# Designing a minibinder against yeast PCF11

The target is the PCF11 protein of Saccharomyces cerevisiae.

Target sequence: MDHDTEVIVKDFNSILEELTFNSRPIITTLTKLAEENISCAQYFVDAIESRIEKCMPKQKLYAFYALDSICKNVGSPYTIYFSRNLFNLYKRTYLLVDNTTRTKLINMFKLWLNPNDTGLPLFEGSALEKIEQFLIKASAAALE

Starting binder sequence: MTEQEKYAKIKALLARDRAAYERYAALAKELGVEPAKGYDPEIEKSDYDNPSNDEELRELRKELASLKRQIVALLAMN

Structure prediction before any mutation:
Amino acid sequence: MDHDTEVIVKDFNSILEELTFNSRPIITTLTKLAEENISCAQYFVDAIESRIEKCMPKQKLYAFYALDSICKNVGSPYTIYFSRNLFNLYKRTYLLVDNTTRTKLINMFKLWLNPNDTGLPLFEGSALEKIEQFLIKASAAALE
Amino acid sequence: MTEQEKYAKIKALLARDRAAYERYAALAKELGVEPAKGYDPEIEKSDYDNPSNDEELRELRKELASLKRQIVALLAMN
């Protein structure tokens, strides 16, 4: 990693660490960094995925909101890179968070299926199919 | 202005935003008022524009809105 990349990734990580509340200014700044620095995309994806895994359950939703904002506003390559681990990250988060947060995760997932005027899903179909099957199973278990 | 100088200014504004939000959230909790919601995947605008009857809470919301506008303006600069 060259020096310029190290500085940019360090700034992204520093700002991401501050995402401990539902901050539109932080999410907007992370999204702009992602847009301006496509060559760093894999590092930014790794940072967000690591945050989702390691942060407190009450903060995981905010990291998913950063993922959502980046994928909606920048798109490729982020939608491709995030699709790789999206199901595992979503499932593990869903199982750890409270019902209010689960509702917000479900509502966000529904938007991923048909996010814009294109009618195309935001992420790779196989990742979204796995999430859908998981939610159907989780919903059936809750009824029993 | 260099990209480095731009993001140094943005980080300073984000720190001020966090401090203002902490004061806002603490006061809202003390008054039994629901704090503004922030980012929403369905809606692009902030809840900070919602009015409040409490003068100090209203001023804190204005500060948060002003900080957001300053950050967005810096982000729009080349």

Every effect described here rests on a computed assessment of a predicted structure, so neither the structures nor the outcomes are measured.

Does the binder mutation L75Y improve binding, or is it a liability? It is predicted to be a major liability, so the starting design remains the reference, the best design so far on which each step builds. L75, in the binder's second helix, rests against target T28, T29 and K32. With tyrosine there, no reliable bound arrangement emerges, perhaps because the ring is too bulky for the space leucine fills.

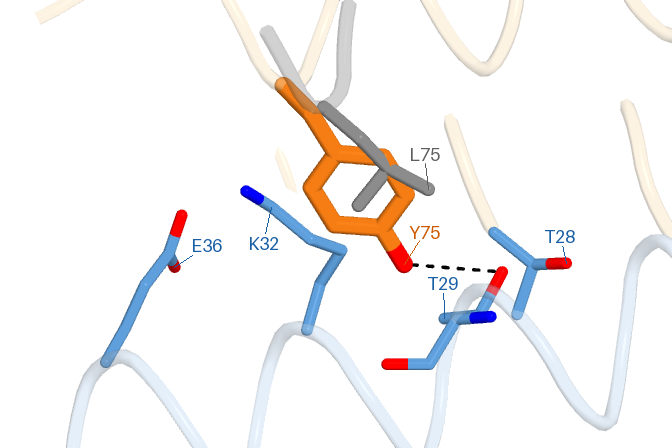
L75Y beside target T28, T29, K32 and E36, with the old side chain in gray, the new one in orange and target residues in blue. These views use one predicted model apiece and draw its polar contacts as dashes; the discussion ignores those that don't recur across predictions.

After K11Q, does the binder attach better than before? No, it is predicted to attach far less well. K11, in the binder's first helix, lies against target D11 and I15 and forms a salt bridge with D11. Glutamine can make hydrogen bonds but has no charge, and losing that attraction may be why the variant cannot be placed confidently on the target.

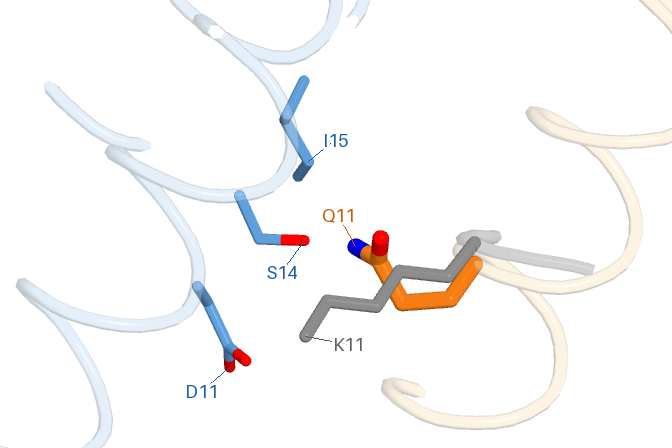
K11Q laid onto the reference's pose, with target D11, S14 and I15.

Could Y21N give the binder a tighter hold? No, the modelled hold is much looser. Y21 in the first helix meets target F21, pairing two aromatic side chains. Small, polar asparagine probably cannot cover that hydrophobic surface, and the variant's position on the target is uncertain.

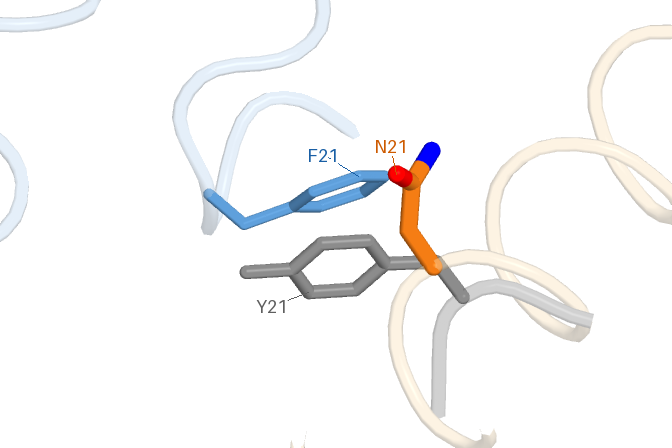
Y21N laid onto the reference's pose, with target F21.

A quick check on K62R: gain, loss or wash? A predicted gain, and K62R is carried forward in the new reference. Neither lysine nor arginine at this second-helix position keeps a lasting contact with the target. Elsewhere, the backbone hydrogen bonds from binder loop residues I43 and E44 to target R24 disappear. The contacts do not explain the improvement.

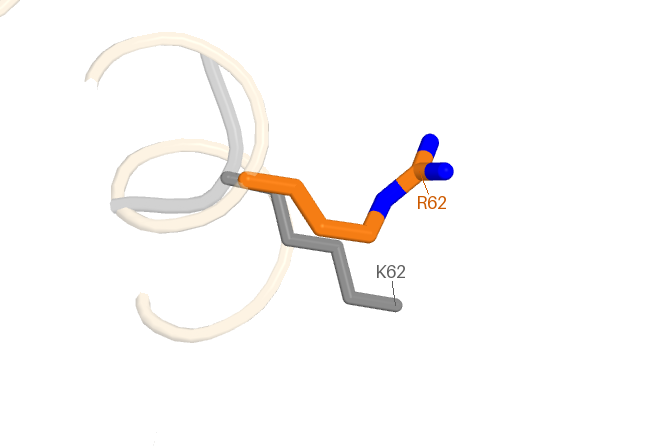
K62R, with no target residue near enough to be drawn.

Does R18E help binding or hurt it? It is expected to hurt badly. R18 in the first helix forms a salt bridge with target E18, hydrogen-bonds to that residue's backbone and to target T20, and leans on target F21. The variant has no dependable pose. A shorter, negative side chain would presumably give up this network and repel the target's glutamate as well.

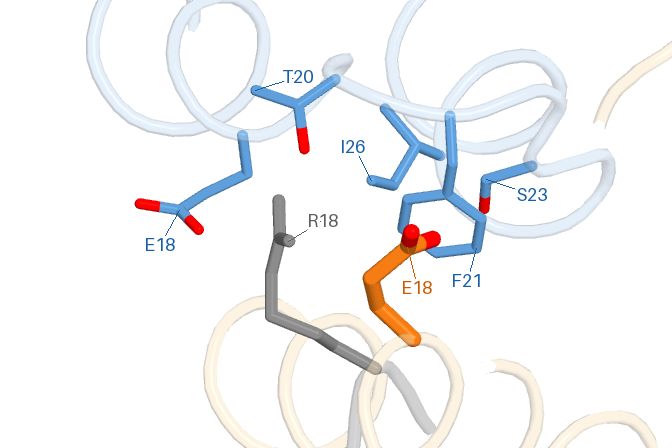
R18E laid onto the reference's pose, with target E18, T20, F21, S23 and I26.

Does the binder attach better with I71Y? No, its predicted attachment is far weaker. I71 in the second helix only grazes target P25 and T29, yet tyrosine leaves the binder without a convincing placement. A light contact need not mean spare room, and the larger ring may crowd the target.

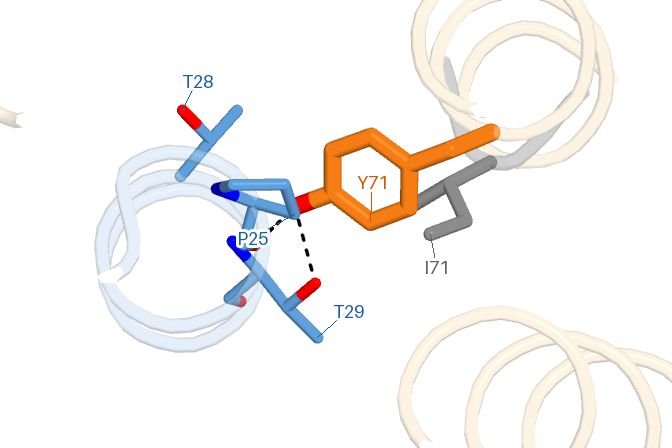
I71Y with target P25, T28 and T29.

Might Y7V tighten the binder's hold? No, the computed hold loosens greatly. Y7 in the first helix sits against target L33 and hydrogen-bonds to target E36. Valine does neither and touches target D11 instead, while binder K11 stops packing against D11 and gains a hydrogen bond to target S14. These new contacts apparently cannot replace what tyrosine's reach and hydroxyl provide.

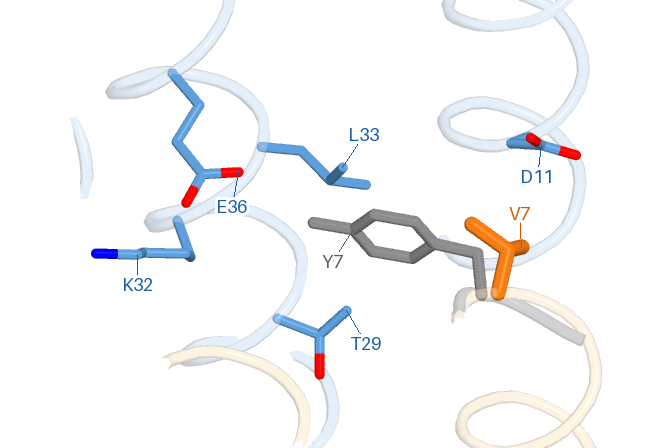
Y7V with target D11, T29, K32, L33 and E36.

Is L14I a gain, a loss or a wash? A large predicted loss. L14 in the first helix nestles among the target's hydrophobic I15, P25 and I26. Isoleucine keeps I15 and I26 but trades P25 for target E18 and T29. Binder K11 also loses its packing against target D11, and binder R18 its hydrogen bond to target T20. Branching closer to the backbone may shift the fit enough to disturb these neighbours.

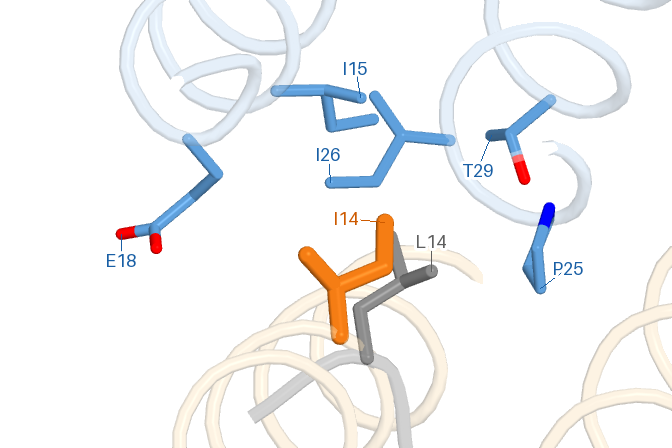
L14I with target I15, E18, P25, I26 and T29.

Is L75I an improvement or a liability? It is modelled as a severe liability. Isoleucine meets the same target residues as leucine, T28, T29 and K32, so the contacts alone do not account for this. Its different shape or its lower preference for a helix could be responsible.

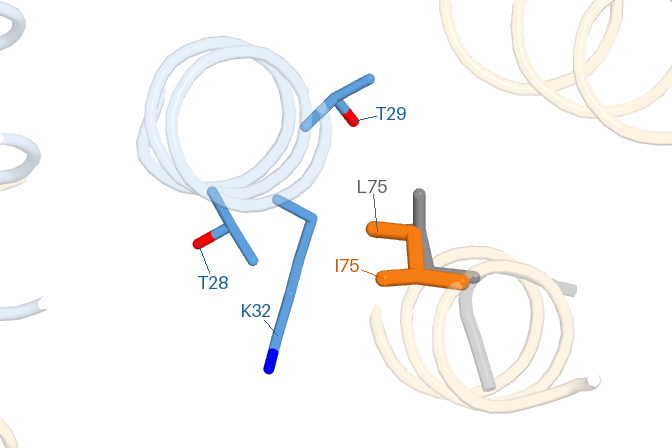
L75I with target T28, T29 and K32.

With Y7H in place, does the binder attach more firmly? No, it is expected to attach much less well. Histidine keeps a ring and can form hydrogen bonds, but no trustworthy complex is predicted. Like valine, it may be too short to both cover target L33 and reach target E36 as tyrosine does.

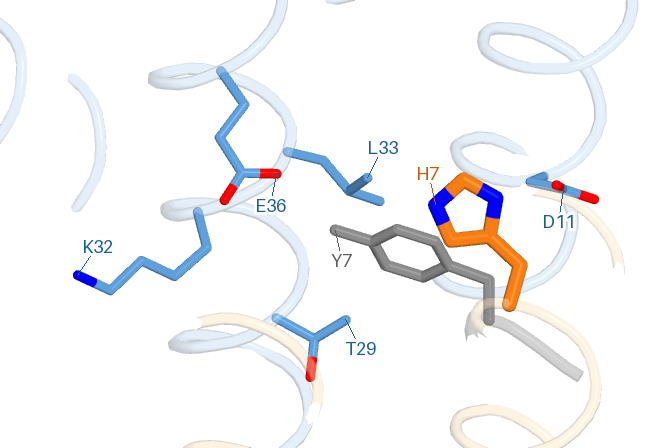
Y7H with target D11, T29, K32, L33 and E36.

Could L14V strengthen the binder's grip? No, the predicted grip is far looser, and the bound arrangement becomes unclear. Valine is still hydrophobic, but it is smaller than leucine and branches near the backbone like isoleucine. It probably fits poorly into the patch formed by target I15, P25 and I26.

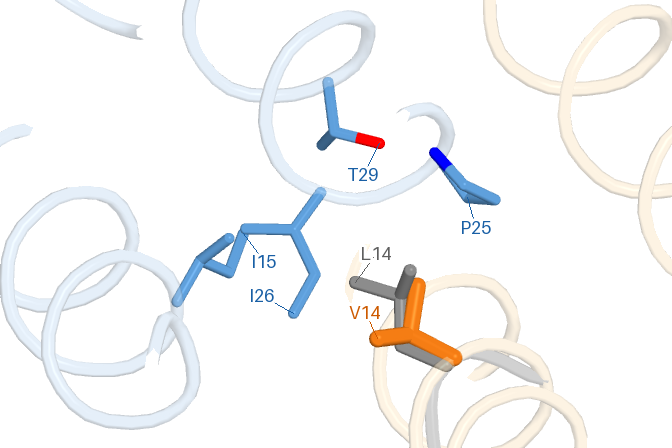
L14V laid onto the reference's pose, with target I15, P25, I26 and T29.

What about D17E: gain, loss or wash? A predicted loss. D17 in the first helix just brushes target F21, S23 and P25. The longer glutamate presses against F21 and P25 and hydrogen-bonds to S23, and binder K68 also settles against P25. However, binder R18 loses its hydrogen bonds to target T20 and the backbone of target E18, which may cost more than the new contacts return.

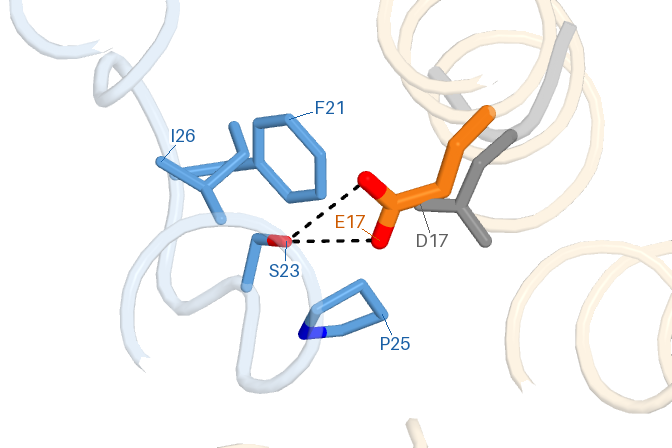
D17E with target F21, S23, P25 and I26.

Does L14M improve binding or set it back? Predicted binding suffers a large setback, with no well-defined pose. Methionine is hydrophobic, but its flexible, unbranched chain may not reproduce leucine's fit against target I15, P25 and I26. Together with the isoleucine and valine steps, this suggests that the site selects for shape as well as hydrophobicity.

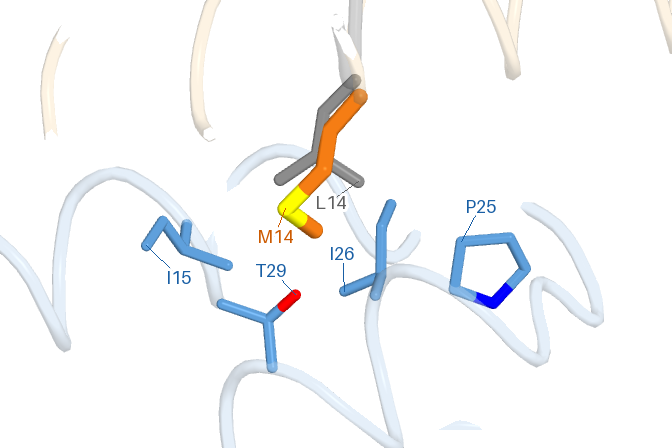
L14M laid onto the reference's pose, with target I15, P25, I26 and T29.

After E3K, does the binder attach better than before? Yes, it is predicted to attach better, and E3K joins K62R in the reference. E3, near the start of the first helix, puts a negative charge close to target E36. Lysine only skims target E36 and N37, so relief of repulsion is a likelier explanation than direct contact. Relative to the previous reference, binder K6 also gains a salt bridge with E36, and binder E44 recovers its backbone hydrogen bond to target R24.

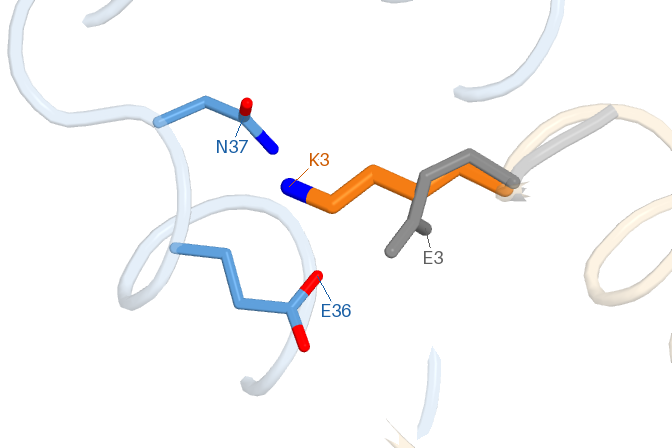
E3K with target E36 and N37.

Could K68D give the binder a tighter hold? No, the modelled hold stays similar, and the reference keeps its lysine. K68 in the second helix lies against target P25, close to the like charge of target R24. Aspartate removes that pairing of positive charges but hardly reaches P25, so better electrostatics and poorer packing may cancel.

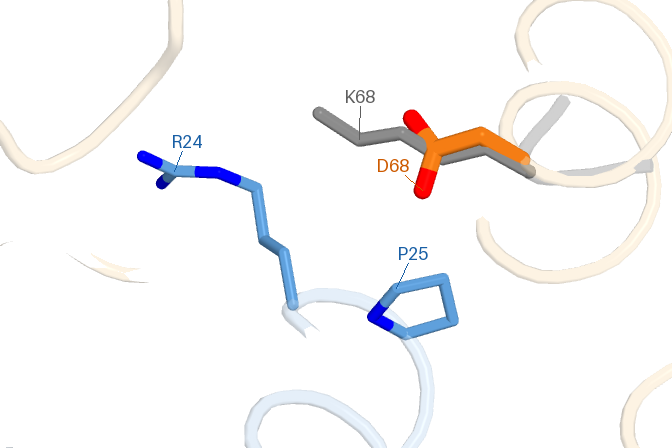
K68D with target R24 and P25.

A quick check on L75E: gain, loss or wash? A computed loss. Glutamate stays against target T29 and K32 and adds a hydrogen bond to T29, but gives up leucine's contact with target T28. In the binder's loop, P41 picks up a contact with target D68. The new hydrogen bond may help explain why this loss is milder than those with tyrosine and isoleucine.

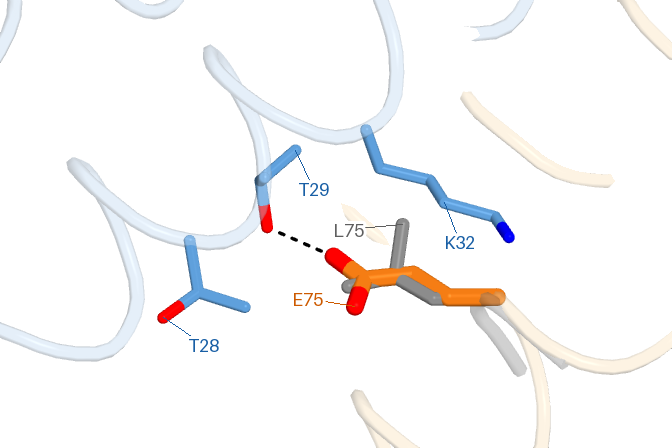
L75E with target T28, T29 and K32.

Does L75V improve binding, or is it a liability? It is predicted to be a major liability. Valine retains target T29 and K32 but no longer reaches T28. Since isoleucine keeps that contact and also fares very poorly, their shared branching near the backbone may matter more than length.

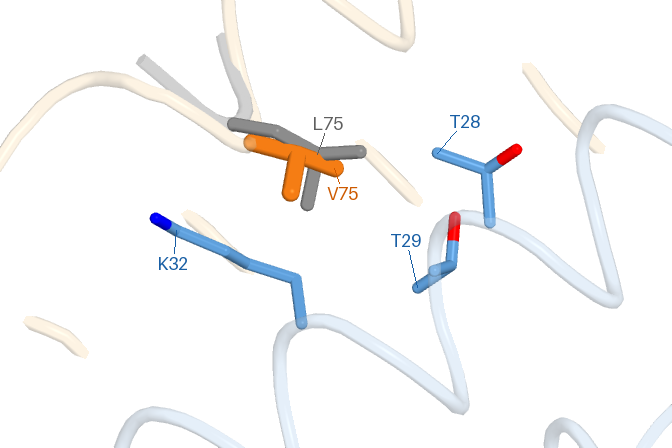
L75V with target T28, T29 and K32.

Which design comes out best overall? It is the starting binder with E3K and K62R, which is predicted to bind better than the start and has a confidently modelled interface.

Final binder sequence: MTKQEKYAKIKALLARDRAAYERYAALAKELGVEPAKGYDPEIEKSDYDNPSNDEELRELRRELASLKRQIVALLAMN

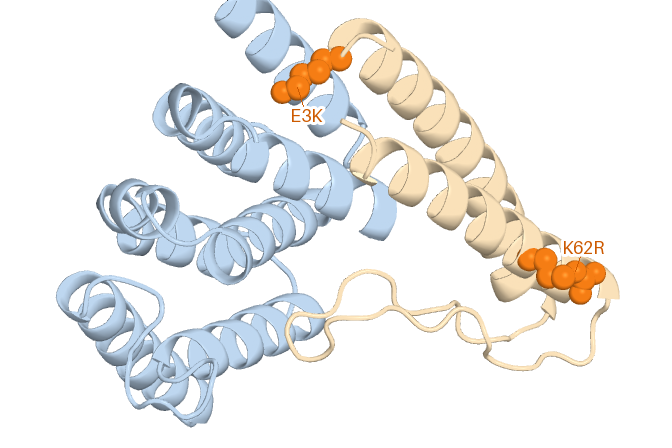
The whole final complex, with the target in pale blue, the binder in pale orange and the side chains changed by E3K and K62R as orange spheres.

What does this target want from a binder? Along the binder's first helix, the predictions favor tyrosine at 7 to span target L33 and E36, a positive side chain at 11 for target D11, and leucine at 14 for target I15, P25 and I26. They also favor arginine at 18 for target E18, T20 and F21, and an aromatic ring at 21 against F21. Near target E36, lysine is preferred to glutamate at binder position 3, and binder K6 supplies a salt bridge.

In the second helix, the predictions favor leucine at 75 against target T28, T29 and K32, and arginine over lysine at 62 for reasons that remain unclear. The binder's loop also carries part of the modelled interface, with Y39 against target I27, Y65 and S69, P41 against target Y65 and M108, and backbone hydrogen bonds to target N22, R24 and K72. No step tests alternatives in that loop.

What should a binder avoid? The predictions disfavor shorter side chains at binder positions 7 and 21, losing the charge at 11, reversing it at 18, lengthening the acid at 17, tyrosine at 71 or 75, and glutamate at 75. They also argue against treating hydrophobic residues as interchangeable: at both 14 and 75, they favor leucine over every replacement tried.